The target is a phosphoglycerate mutase from Flavobacteriaceae: MKKVIIFILLFTASFYLQAQEDVATTYYFVRHAEKQVDGTRNPHLTEEGKARANKLGTMFKNEKIDVIYTTDYYRTKETASGIAVAMKMPEKLEPGSIFNITVKAYDPRDINLPQFLKETKGKRVVVVGHSNTTPNFVNSILGKKKYEQIDESVYGNVYIVTVIGDKAEATLFNID

The starting binder is an antibody Fv: VH: QVQLKESGPGLVAPSQSLSITCTVSGFSLTYADINWVRQPPGKGLEWLGMILSNGQTLYNSALKSRLSISKDNSKSQVFLKMNSLHTDDTARYYCARDGEFAIEYWGQGTTLTVSS VL: DIQMTQSPASLSASVGETVTITCRASGNINYYLAWYQQKQGKSPQLLVYYTRILQDGVPSRFSGSGSGTQYSLKINSLQPEDFGSYYCQHTLDYPTTFGGGTKLEIK

Modelled complex:
């Protein structure tokens, strides 16, 4: 069993309470949805891409997602926003920020992994990135290279990463 | 395996036209943006232009009047044409696939010599 | 159009040394900068994209840095296979342009 939850039949409730300090953190890593081809490096989503963002949000609706992280690109922010809207997440802004409380930015060039793991500990988190940086982020959490760069035609990969204590494991699904 | 391979005439006379074919494998041109880059002997890299996955083309401003890029998705081929050749167009010509942030895969290149 | 000024044009160094190559853009390129290595007689290969992210398979002795108009590639503890030419490229917008190159030679 990969989770901290241990066979309880042999123990009392008081011992059970001590075992719960190792909380699980769950990440859902996705690439941005379909992007326009407009001759720029920062295109917006297509209508198909907006529909995919809604589909992802609908799929996560019952997963109790606490926060969404995104890079600072139109295609990733719009994917993140579409997921948040479809899940009906709160739209309150953080004090002194243009981001709402449920959608946060990260810089794929300078991921402070210890700080990221600390601030997400015990949460259920969606992370929106790119065909190359998304699997790299997953691999960095795992501490090994498990996943290659995503093919440019693939928009449906979902990397589920579970972190308990200092152990991490990942499973990959494709929704298409 | 992602691969790109350029083929061209090798030697062409001044004032004539160049046509170079880039044949790709391991990916679909319907999801890829392809650059053309040249390198004169002993000199640096010069971006010539590109064709996007949807067929839109972009060109180096200084060369735009002489360049034409096209493709045939079903044959997995991209074409570079250049008119009114000069000896200064002597170079190794590359096709190269773009990624999200930079050029990720390069062909081996093909040498064009423009000489009488 | 944004122009890239790369320096030095030529550099001699010994195995085990640390070297730095720089690129200056004529306008702010917002971290949209890549570095390529070209060994003699070979095609260029991507080393670094988006200022500092290493391409898969590139050794950690390579590092990129910079912001705005000023960017650098650092190579720690040079190995024999690191000698060759290096090019920066801005990828902010089109047309994209390359730096003039740096030829790194064994001393």
């Amino acid at each position: 069993m990969k989770k901290v939850i241990i066979f309880i039949l042999l123990f009392t409730a008081s011992f059970y309470l001590q075992a719960q300090e190792d909380v699980a953190t769950t990440y859902y890593f996705v690439r941005h949805a379909e992007k326009q081809v407009d001759g720029t490096r920062n295109p917006h989503l297509t209508e198909e891409g907006k529909a995919r963002a809604n589909k992802l949000g609908t799929m996560f609706k019952n997963e109790k997602i606490d926060v969404i992280y995104t890079t600072d690109y139109y295609r990733t922010k719009e994917t993140a926003s579409g997921i948040a809207v479809a899940m009906k997440m709160p739209e309150k802004l953080e004090p002194g920020s243009i981001f709402n409380i449920t959608v946060k930015a990260y810089d794929p060039r300078d991921i402070n992994l210890p700080q990221f793991l600390k601030e997400t500990k015990g949460k259920r988190v969606v992370v929106v990135g790119h065909s190359n940086t998304t699997p790299n982020f997953v691999n960095s959490i795992l501490g090994k290279k498990k996943y290659e760069q995503i093919d440019e035609s693939v928009y449906g990969n979902v990397y589920i990463v579970t972190v308990i204590g200092d152990k991490a494991e990942a499973t990959l699904f494709n929704i298409d | 395996q992602v691969q790109l391979k350029e083929s061209g005439p090798g030697l062409v006379a001044p004032s004539q036209s160049l046509s170079i074919t880039c044949t790709v494998s391991g990916f679909s041109l319907t999801y890829a943006d392809i650059n053309w880059v040249r390198q004169p002997p002993g000199k640096g890299l010069e971006w010539l232009g590109m064709i996007l996955s949807n067929g839109q083309t972009l060109y180096n401003s200084a060369l735009k009047s002489r360049l034409s890029i096209s493709k045939d998705n079903s044959k997995s081929q991209v074409f570079l044409k250049m008119n009114s050749l000069h000896t200064d167009d002597t170079a190794r010509y590359y096709c190269a696939r773009d990624g999200e942030f930079a050029i990720e895969y390069w062909g081996q290149g093909t040498t064009l010599t423009v000489s009488s | 159009d944004i122009q890239m000024t790369q320096s030095p044009a030529s550099l001699s160094a010994s195995v085990g040394e640390t070297v730095t190559i720089t690129c200056r853009a004529s306008g702010n390129i917002n971290y949209y900068l890549a570095w390529y290595q070209q060994k003699q007689g070979k095609s260029p290969q991507l080393l670094v994209y988006y200022t500092r992210i290493l391409q898969d398979g590139v050794p950690s002795r390579f590092s990129g840095s910079g912001s705005g108009t000023q960017y650098s590639l650092k190579i720690n503890s040079l190995q024999p296979e690191d000698f060759g030419s290096y090019y920066c490229q801005h990828t902010l917008d089109y047309p994209t342009t390359f730096g003039g190159g740096t030829k790194l030679e064994i001393k």

Binder residues carry HC or LC, for heavy or light chain, and are numbered sequentially along each chain rather than by an antibody scheme. Every structure and binding effect here is computed, not measured.

The site is mostly loops. Target Val37 to Arg41 face CDR-H2 and CDR-L3, and Arg41 forms a salt bridge with HC Asp98. CDR-H3 also places HC Glu100 by target Arg75 and His130, and HC Phe101 against target Tyr73. The light chain covers target Tyr73, Pro108 and Arg109. Each mutant is compared with its parent, the best design so far.

## HC A102Q

The computed verdict on HC A102Q is reduced binding. This CDR-H3 alanine only grazes target Arg41, and glutamine adds just a brush with target Asn132. A larger polar group without a hydrogen-bond partner may be a liability, though these contacts explain little.

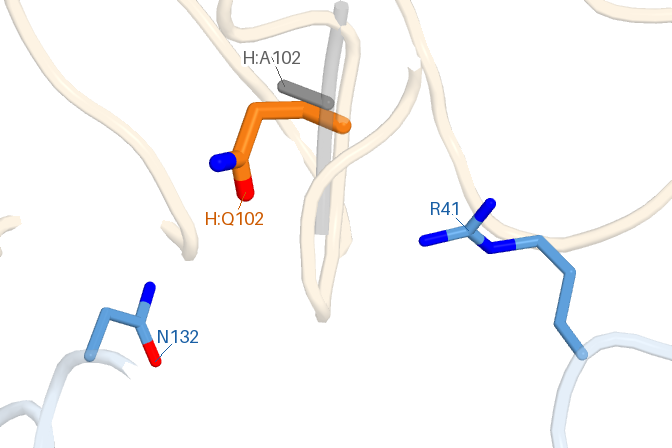
HC A102Q beside target Arg41 and Asn132, with the old side chain gray, the new one orange and target residues blue. These views use one predicted model apiece and draw its polar contacts as dashes; the text follows the consensus of the predictions, so the two can differ.

## HC L58T/G99R

HC L58T/G99R is predicted to bind far more loosely than the parent. HC Leu58 in CDR-H2 skims target Gly39, and HC Gly99 in CDR-H3 skims target Arg41. The mutant cannot be placed reliably. Arginine may crowd the loop between two salt-bridging residues, but either swap could be responsible.

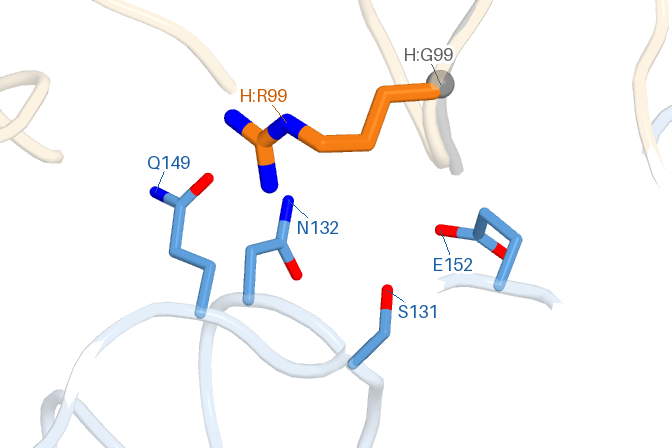
HC G99R with target Ser131, Asn132, Gln149 and Glu152.

## HC N54F/LC Y31I

Against the parent, HC N54F/LC Y31I models far worse. HC Asn54 hydrogen-bonds to the backbone of target Val37, while LC Tyr31 in CDR-L1 lies against target Arg109. No dependable complex emerges. Phenylalanine cannot make that hydrogen bond and isoleucine offers arginine no aromatic face, so both are suspects.

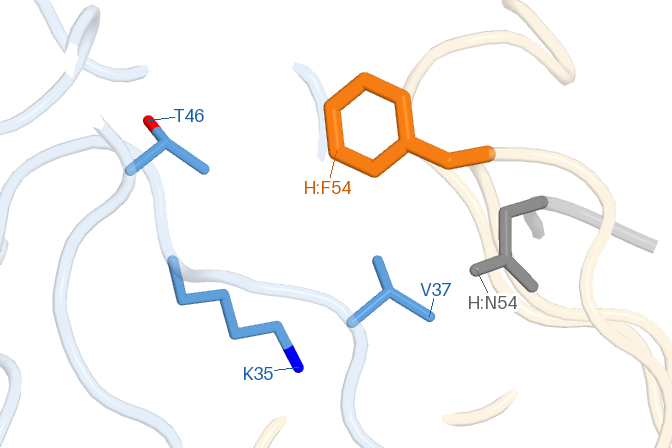
HC N54F with target Lys35, Val37 and Thr46.

## HC L52A/L58I

The model estimates that HC L52A/L58I diminishes binding. In CDR-H2, the alanine still meets target Val37, and the isoleucine is as marginal to target Gly39 as the leucine it replaces. However, HC Asn54 loses its hydrogen bond to the Val37 backbone, suggesting that one or both leucines help position it.

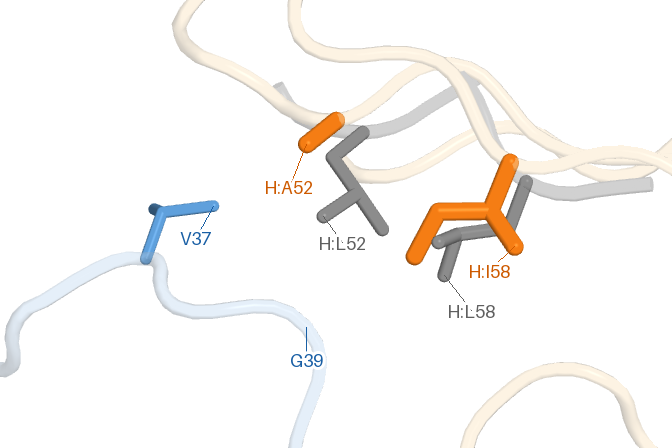
HC L52A/L58I beside target Val37 and Gly39.

## HC E104R/LC D93G

With HC E104R/LC D93G, the Fv is expected to bind far less avidly than the parent. HC Glu104 in CDR-H3 hydrogen-bonds to target Gln149, while LC Asp93 in CDR-L3 hardly reaches target Gly39. The mutant's placement is uncertain. Charge reversal may disrupt the bond, or glycine may loosen CDR-L3.

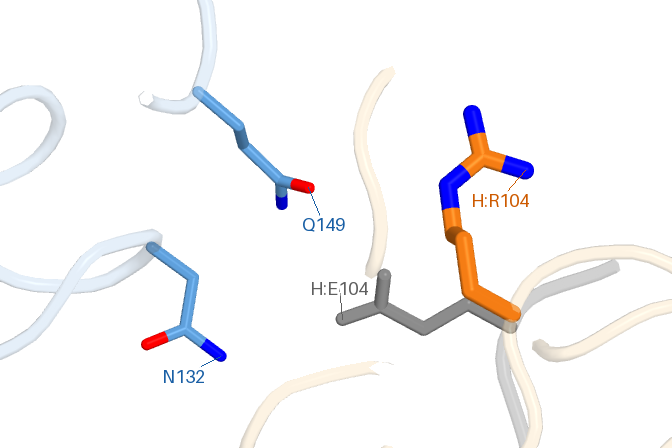
HC E104R with target Asn132 and Gln149.

## HC F101S

For HC F101S, the predicted verdict is greatly reduced binding. The CDR-H3 phenyl ring nestles against target Tyr73, His130 and Asn132, and without it no convincing binding mode remains. This lone swap implicates the position directly: serine is presumably too small and polar to fill the space.

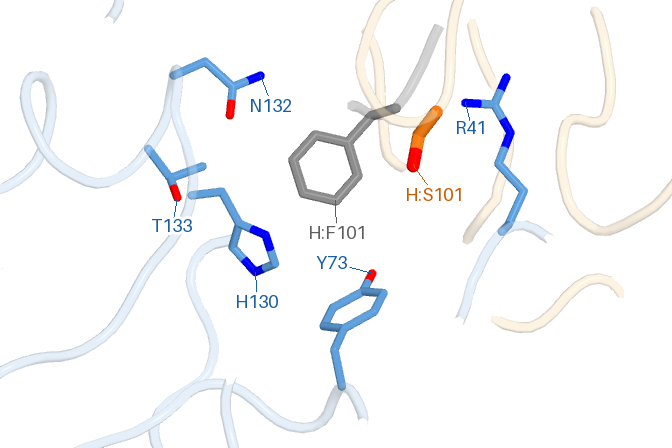
HC F101S laid onto the parent's pose, among target Arg41, Tyr73, His130, Asn132 and Thr133.

## HC S53W/LC L92W

HC S53W/LC L92W is computed to be a much looser binder than the parent. HC Ser53 in CDR-H2 and LC Leu92 in CDR-L3 make only glancing contact, with target Val37 and Arg41 respectively. One or both tryptophans may be too bulky, but there is no trustworthy mutant structure to check.

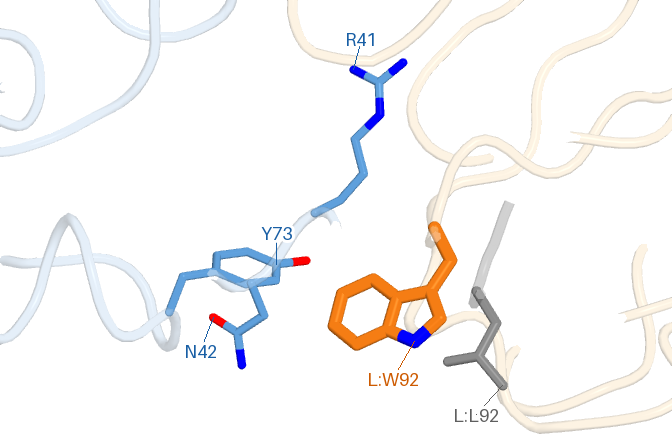
LC L92W with target Arg41, Asn42 and Tyr73.

## LC Y32M/Y49H

Next to the parent, LC Y32M/Y49H is predicted to fare far worse. LC Tyr32 in CDR-L1 rests on target Tyr73, and framework LC Tyr49 both touches and hydrogen-bonds to target Asn132. The mutant finds no well-defined position, perhaps because it loses packing on both sides. The swaps' shares cannot be separated.

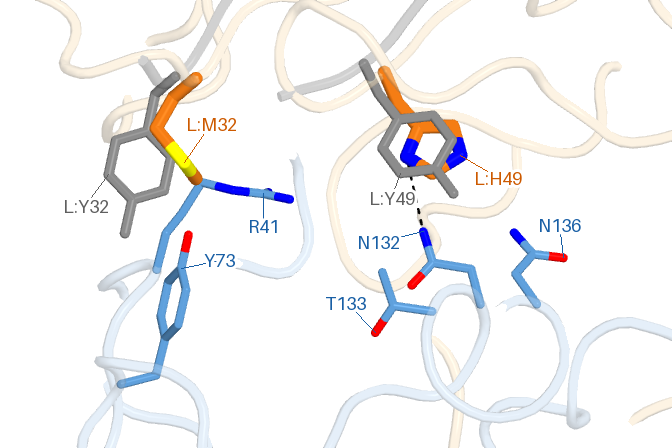
LC Y32M/Y49H with target Arg41, Tyr73, Asn132, Thr133 and Asn136.

## HC Q56M

The model estimates that HC Q56M boosts binding. Glutamine at this CDR-H2 position hovers at the edge of target Val37, Asp38 and Gly39, whereas methionine settles against Asp38. Its flexible, nonpolar side chain plausibly covers the loop at a lower desolvation cost. This mutant becomes the parent.

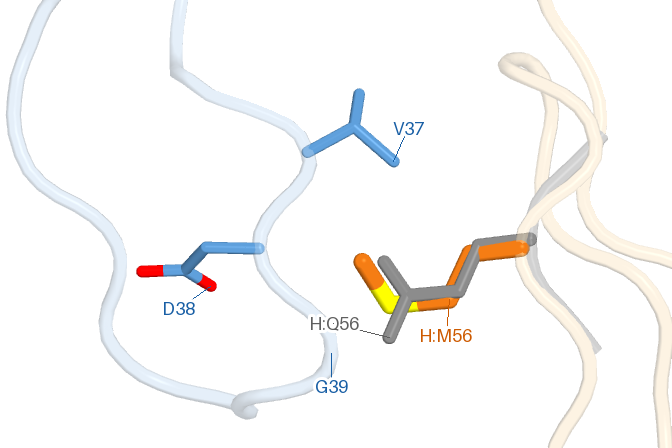
HC Q56M beside target Val37, Asp38 and Gly39.

## LC Y32E/D93N

With LC Y32E/D93N, the Fv is expected to bind more avidly than the parent. LC Glu32 keeps the packing and hydrogen bond that tyrosine makes with target Tyr73 in this parent. LC Asn93 stays peripheral, near target Arg41, and HC Glu100 loses its packing against target Ser131. A carboxylate may suit this arginine-rich surface, but the contacts show no clear gain. Both swaps carry forward.

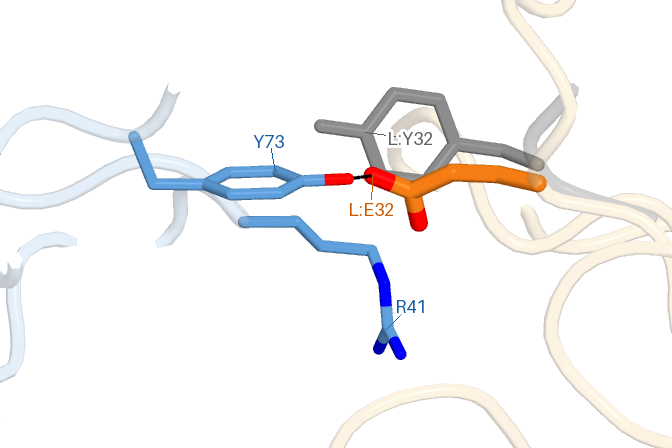
LC Y32E with target Arg41 and Tyr73.

## HC G99N/LC I53L

The computed verdict on HC G99N/LC I53L is essentially unchanged binding. HC Asn99 adds faint contacts with target Asn132, Gln149 and Glu152, while LC Leu53 in CDR-L2 keeps target Arg109 but releases Pro108. HC Glu100 gains packing against target His32 and Ser131, and HC Glu104 loses its bond to target Gln149. These changes may cancel, and the parent stays.

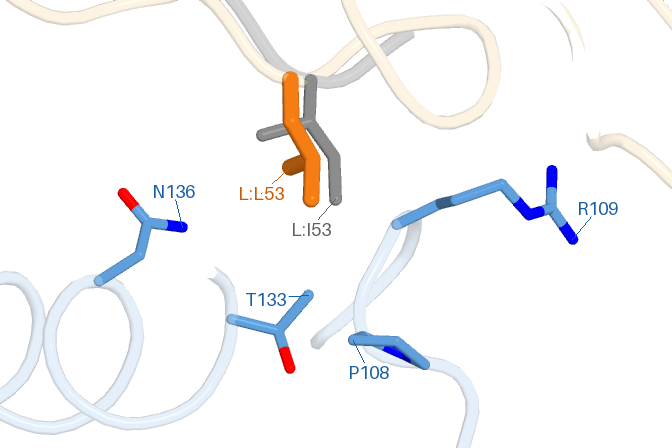
LC I53L with target Pro108, Arg109, Thr133 and Asn136.

## LC Y50F

LC Y50F is predicted to be about on par with the parent. This CDR-L2 ring still lies against target Tyr73 and Pro108, but loses its Tyr73 hydrogen bond and Arg109 contact. LC Tyr31 gains a hydrogen bond to target Arg109, possibly compensating. The hydroxyl looks dispensable, though the swap is not kept.

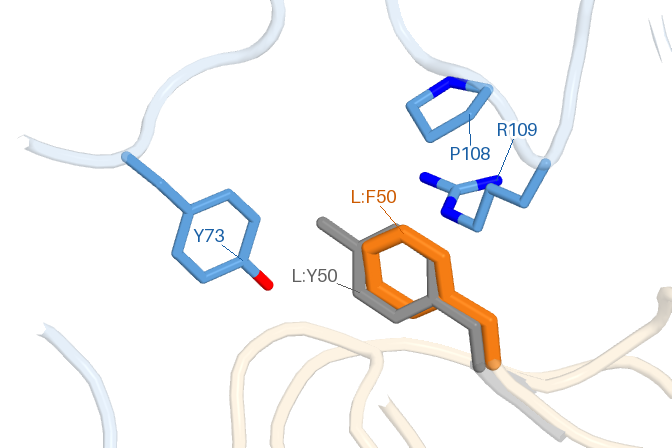
LC Y50F beside target Tyr73, Pro108 and Arg109.

## HC Y31K/E100Q

Against the parent, HC Y31K/E100Q models worse. Lysine in CDR-H1 touches target Ser153 as tyrosine does. HC Gln100 trades the salt bridge with target Arg75 for a hydrogen bond and loses the bond to His130, while gaining contact with Asn132. LC Tyr50 also stops packing against target Tyr73. The missing negative charge is the likeliest cause, although the lysine may contribute.

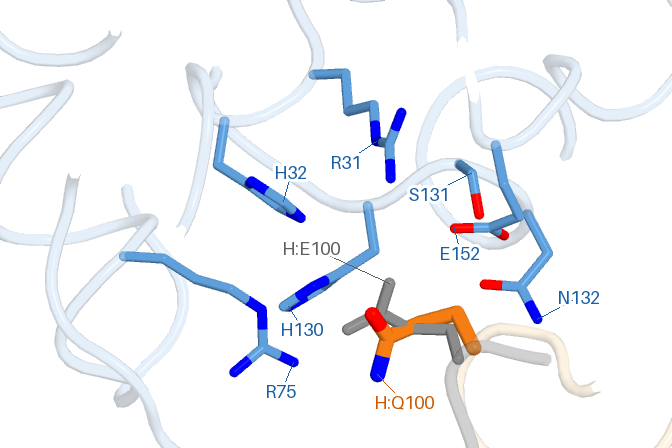
HC E100Q among target Arg31, His32, Arg75, His130, Ser131, Asn132 and Glu152.

## HC Y31F/LC Y49F

The model estimates that HC Y31F/LC Y49F leaves binding much the same. HC Phe31 retains contact with target Ser153, and LC Phe49 with target Asn132. Neither tyrosine hydrogen-bonds to the target in this parent, so the rings appear sufficient. Neither swap is adopted.

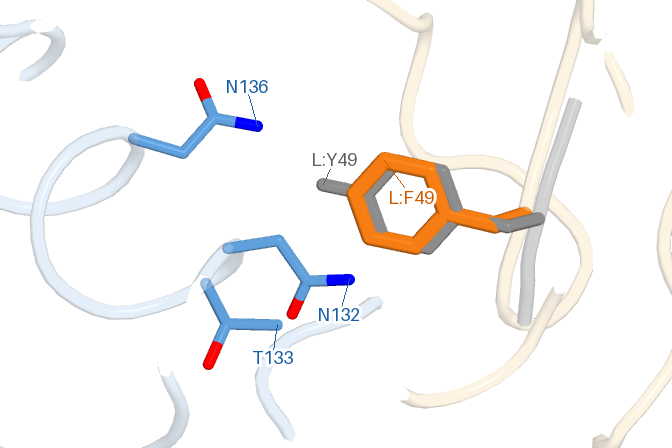
LC Y49F with target Asn132, Thr133 and Asn136.

## LC R52A/L92Y

With LC R52A/L92Y, binding is expected to be more avid than the parent's. LC Ala52 in CDR-L2 still touches target Arg109 but gives up a salt bridge to Asp110. LC Tyr92, like leucine, only brushes target Arg41, and LC Tyr50 loses its bond and packing with target Tyr73. These losses do not explain the gain, though removing a positive charge beside target Arg109 might help. Both swaps carry forward.

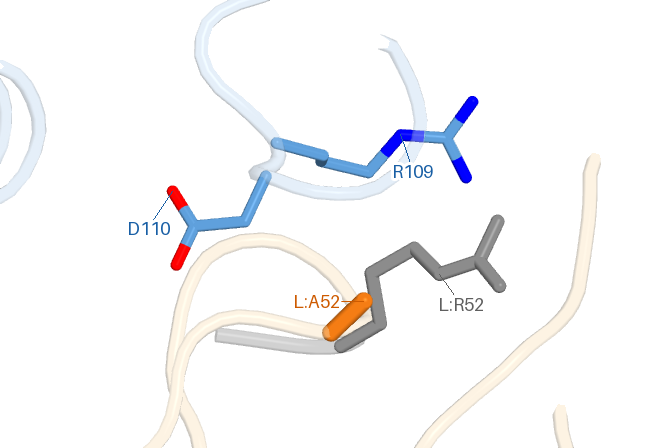
LC R52A beside target Arg109 and Asp110.

## LC Y31L/Y94L

The predicted verdict on LC Y31L/Y94L is reduced binding. LC Tyr94 in CDR-L3 spans target Gly39, Thr40 and Arg41 and hydrogen-bonds to that arginine; leucine keeps only the Arg41 packing. LC Thr96 loses Arg41 too. LC Leu31 still meets target Arg109, which gains a bond to the LC Gly66 backbone, so the CDR-L3 swap seems the likelier cause. The parent stays.

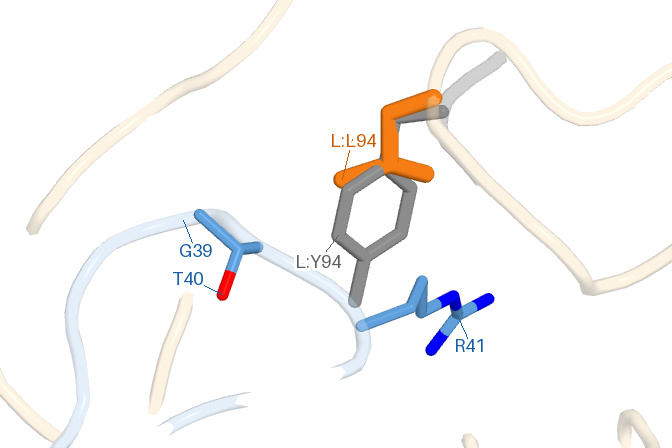
LC Y94L beside target Gly39, Thr40 and Arg41.

## The final design

The best design combines HC Q56M with LC Y32E/R52A/L92Y/D93N. It is predicted to bind far better than the start, with a confidently modelled interface.

Its sequence is: VH: QVQLKESGPGLVAPSQSLSITCTVSGFSLTYADINWVRQPPGKGLEWLGMILSNGMTLYNSALKSRLSISKDNSKSQVFLKMNSLHTDDTARYYCARDGEFAIEYWGQGTTLTVSS VL: DIQMTQSPASLSASVGETVTITCRASGNINYELAWYQQKQGKSPQLLVYYTAILQDGVPSRFSGSGSGTQYSLKINSLQPEDFGSYYCQHTYNYPTTFGGGTKLEIK

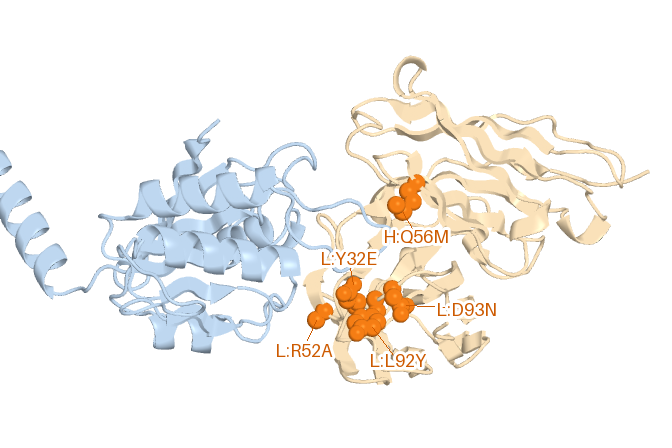
The final complex, with the target pale blue, the binder pale orange and side chains that differ from the start as orange spheres.

## What this target wants

The predictions favor a CDR-H3 with an aromatic ring at HC 101, against target Tyr73 and His130, and probably a carboxylate at HC 100 for target Arg75. Target Arg41 is held by HC Asp98, the LC Thr91 backbone and LC Tyr94, whose ring and hydroxyl look worth keeping. Along target Val37 and Asp38, the favored set is HC Leu52, a hydrogen-bonding HC Asn54 and a nonpolar HC Met56.

Phenylalanine serves about as well as tyrosine at HC 31, LC 49 and LC 50. The predictions also favor LC Glu32 with Asn93, and LC Ala52 with Tyr92, though only as tested pairs. They argue against shrinking HC Phe101 to serine or putting glutamine at HC 102. More tentatively, since these swaps come paired, they discourage arginine at HC 99 or 104 and bulky aromatics at HC 53 or 54.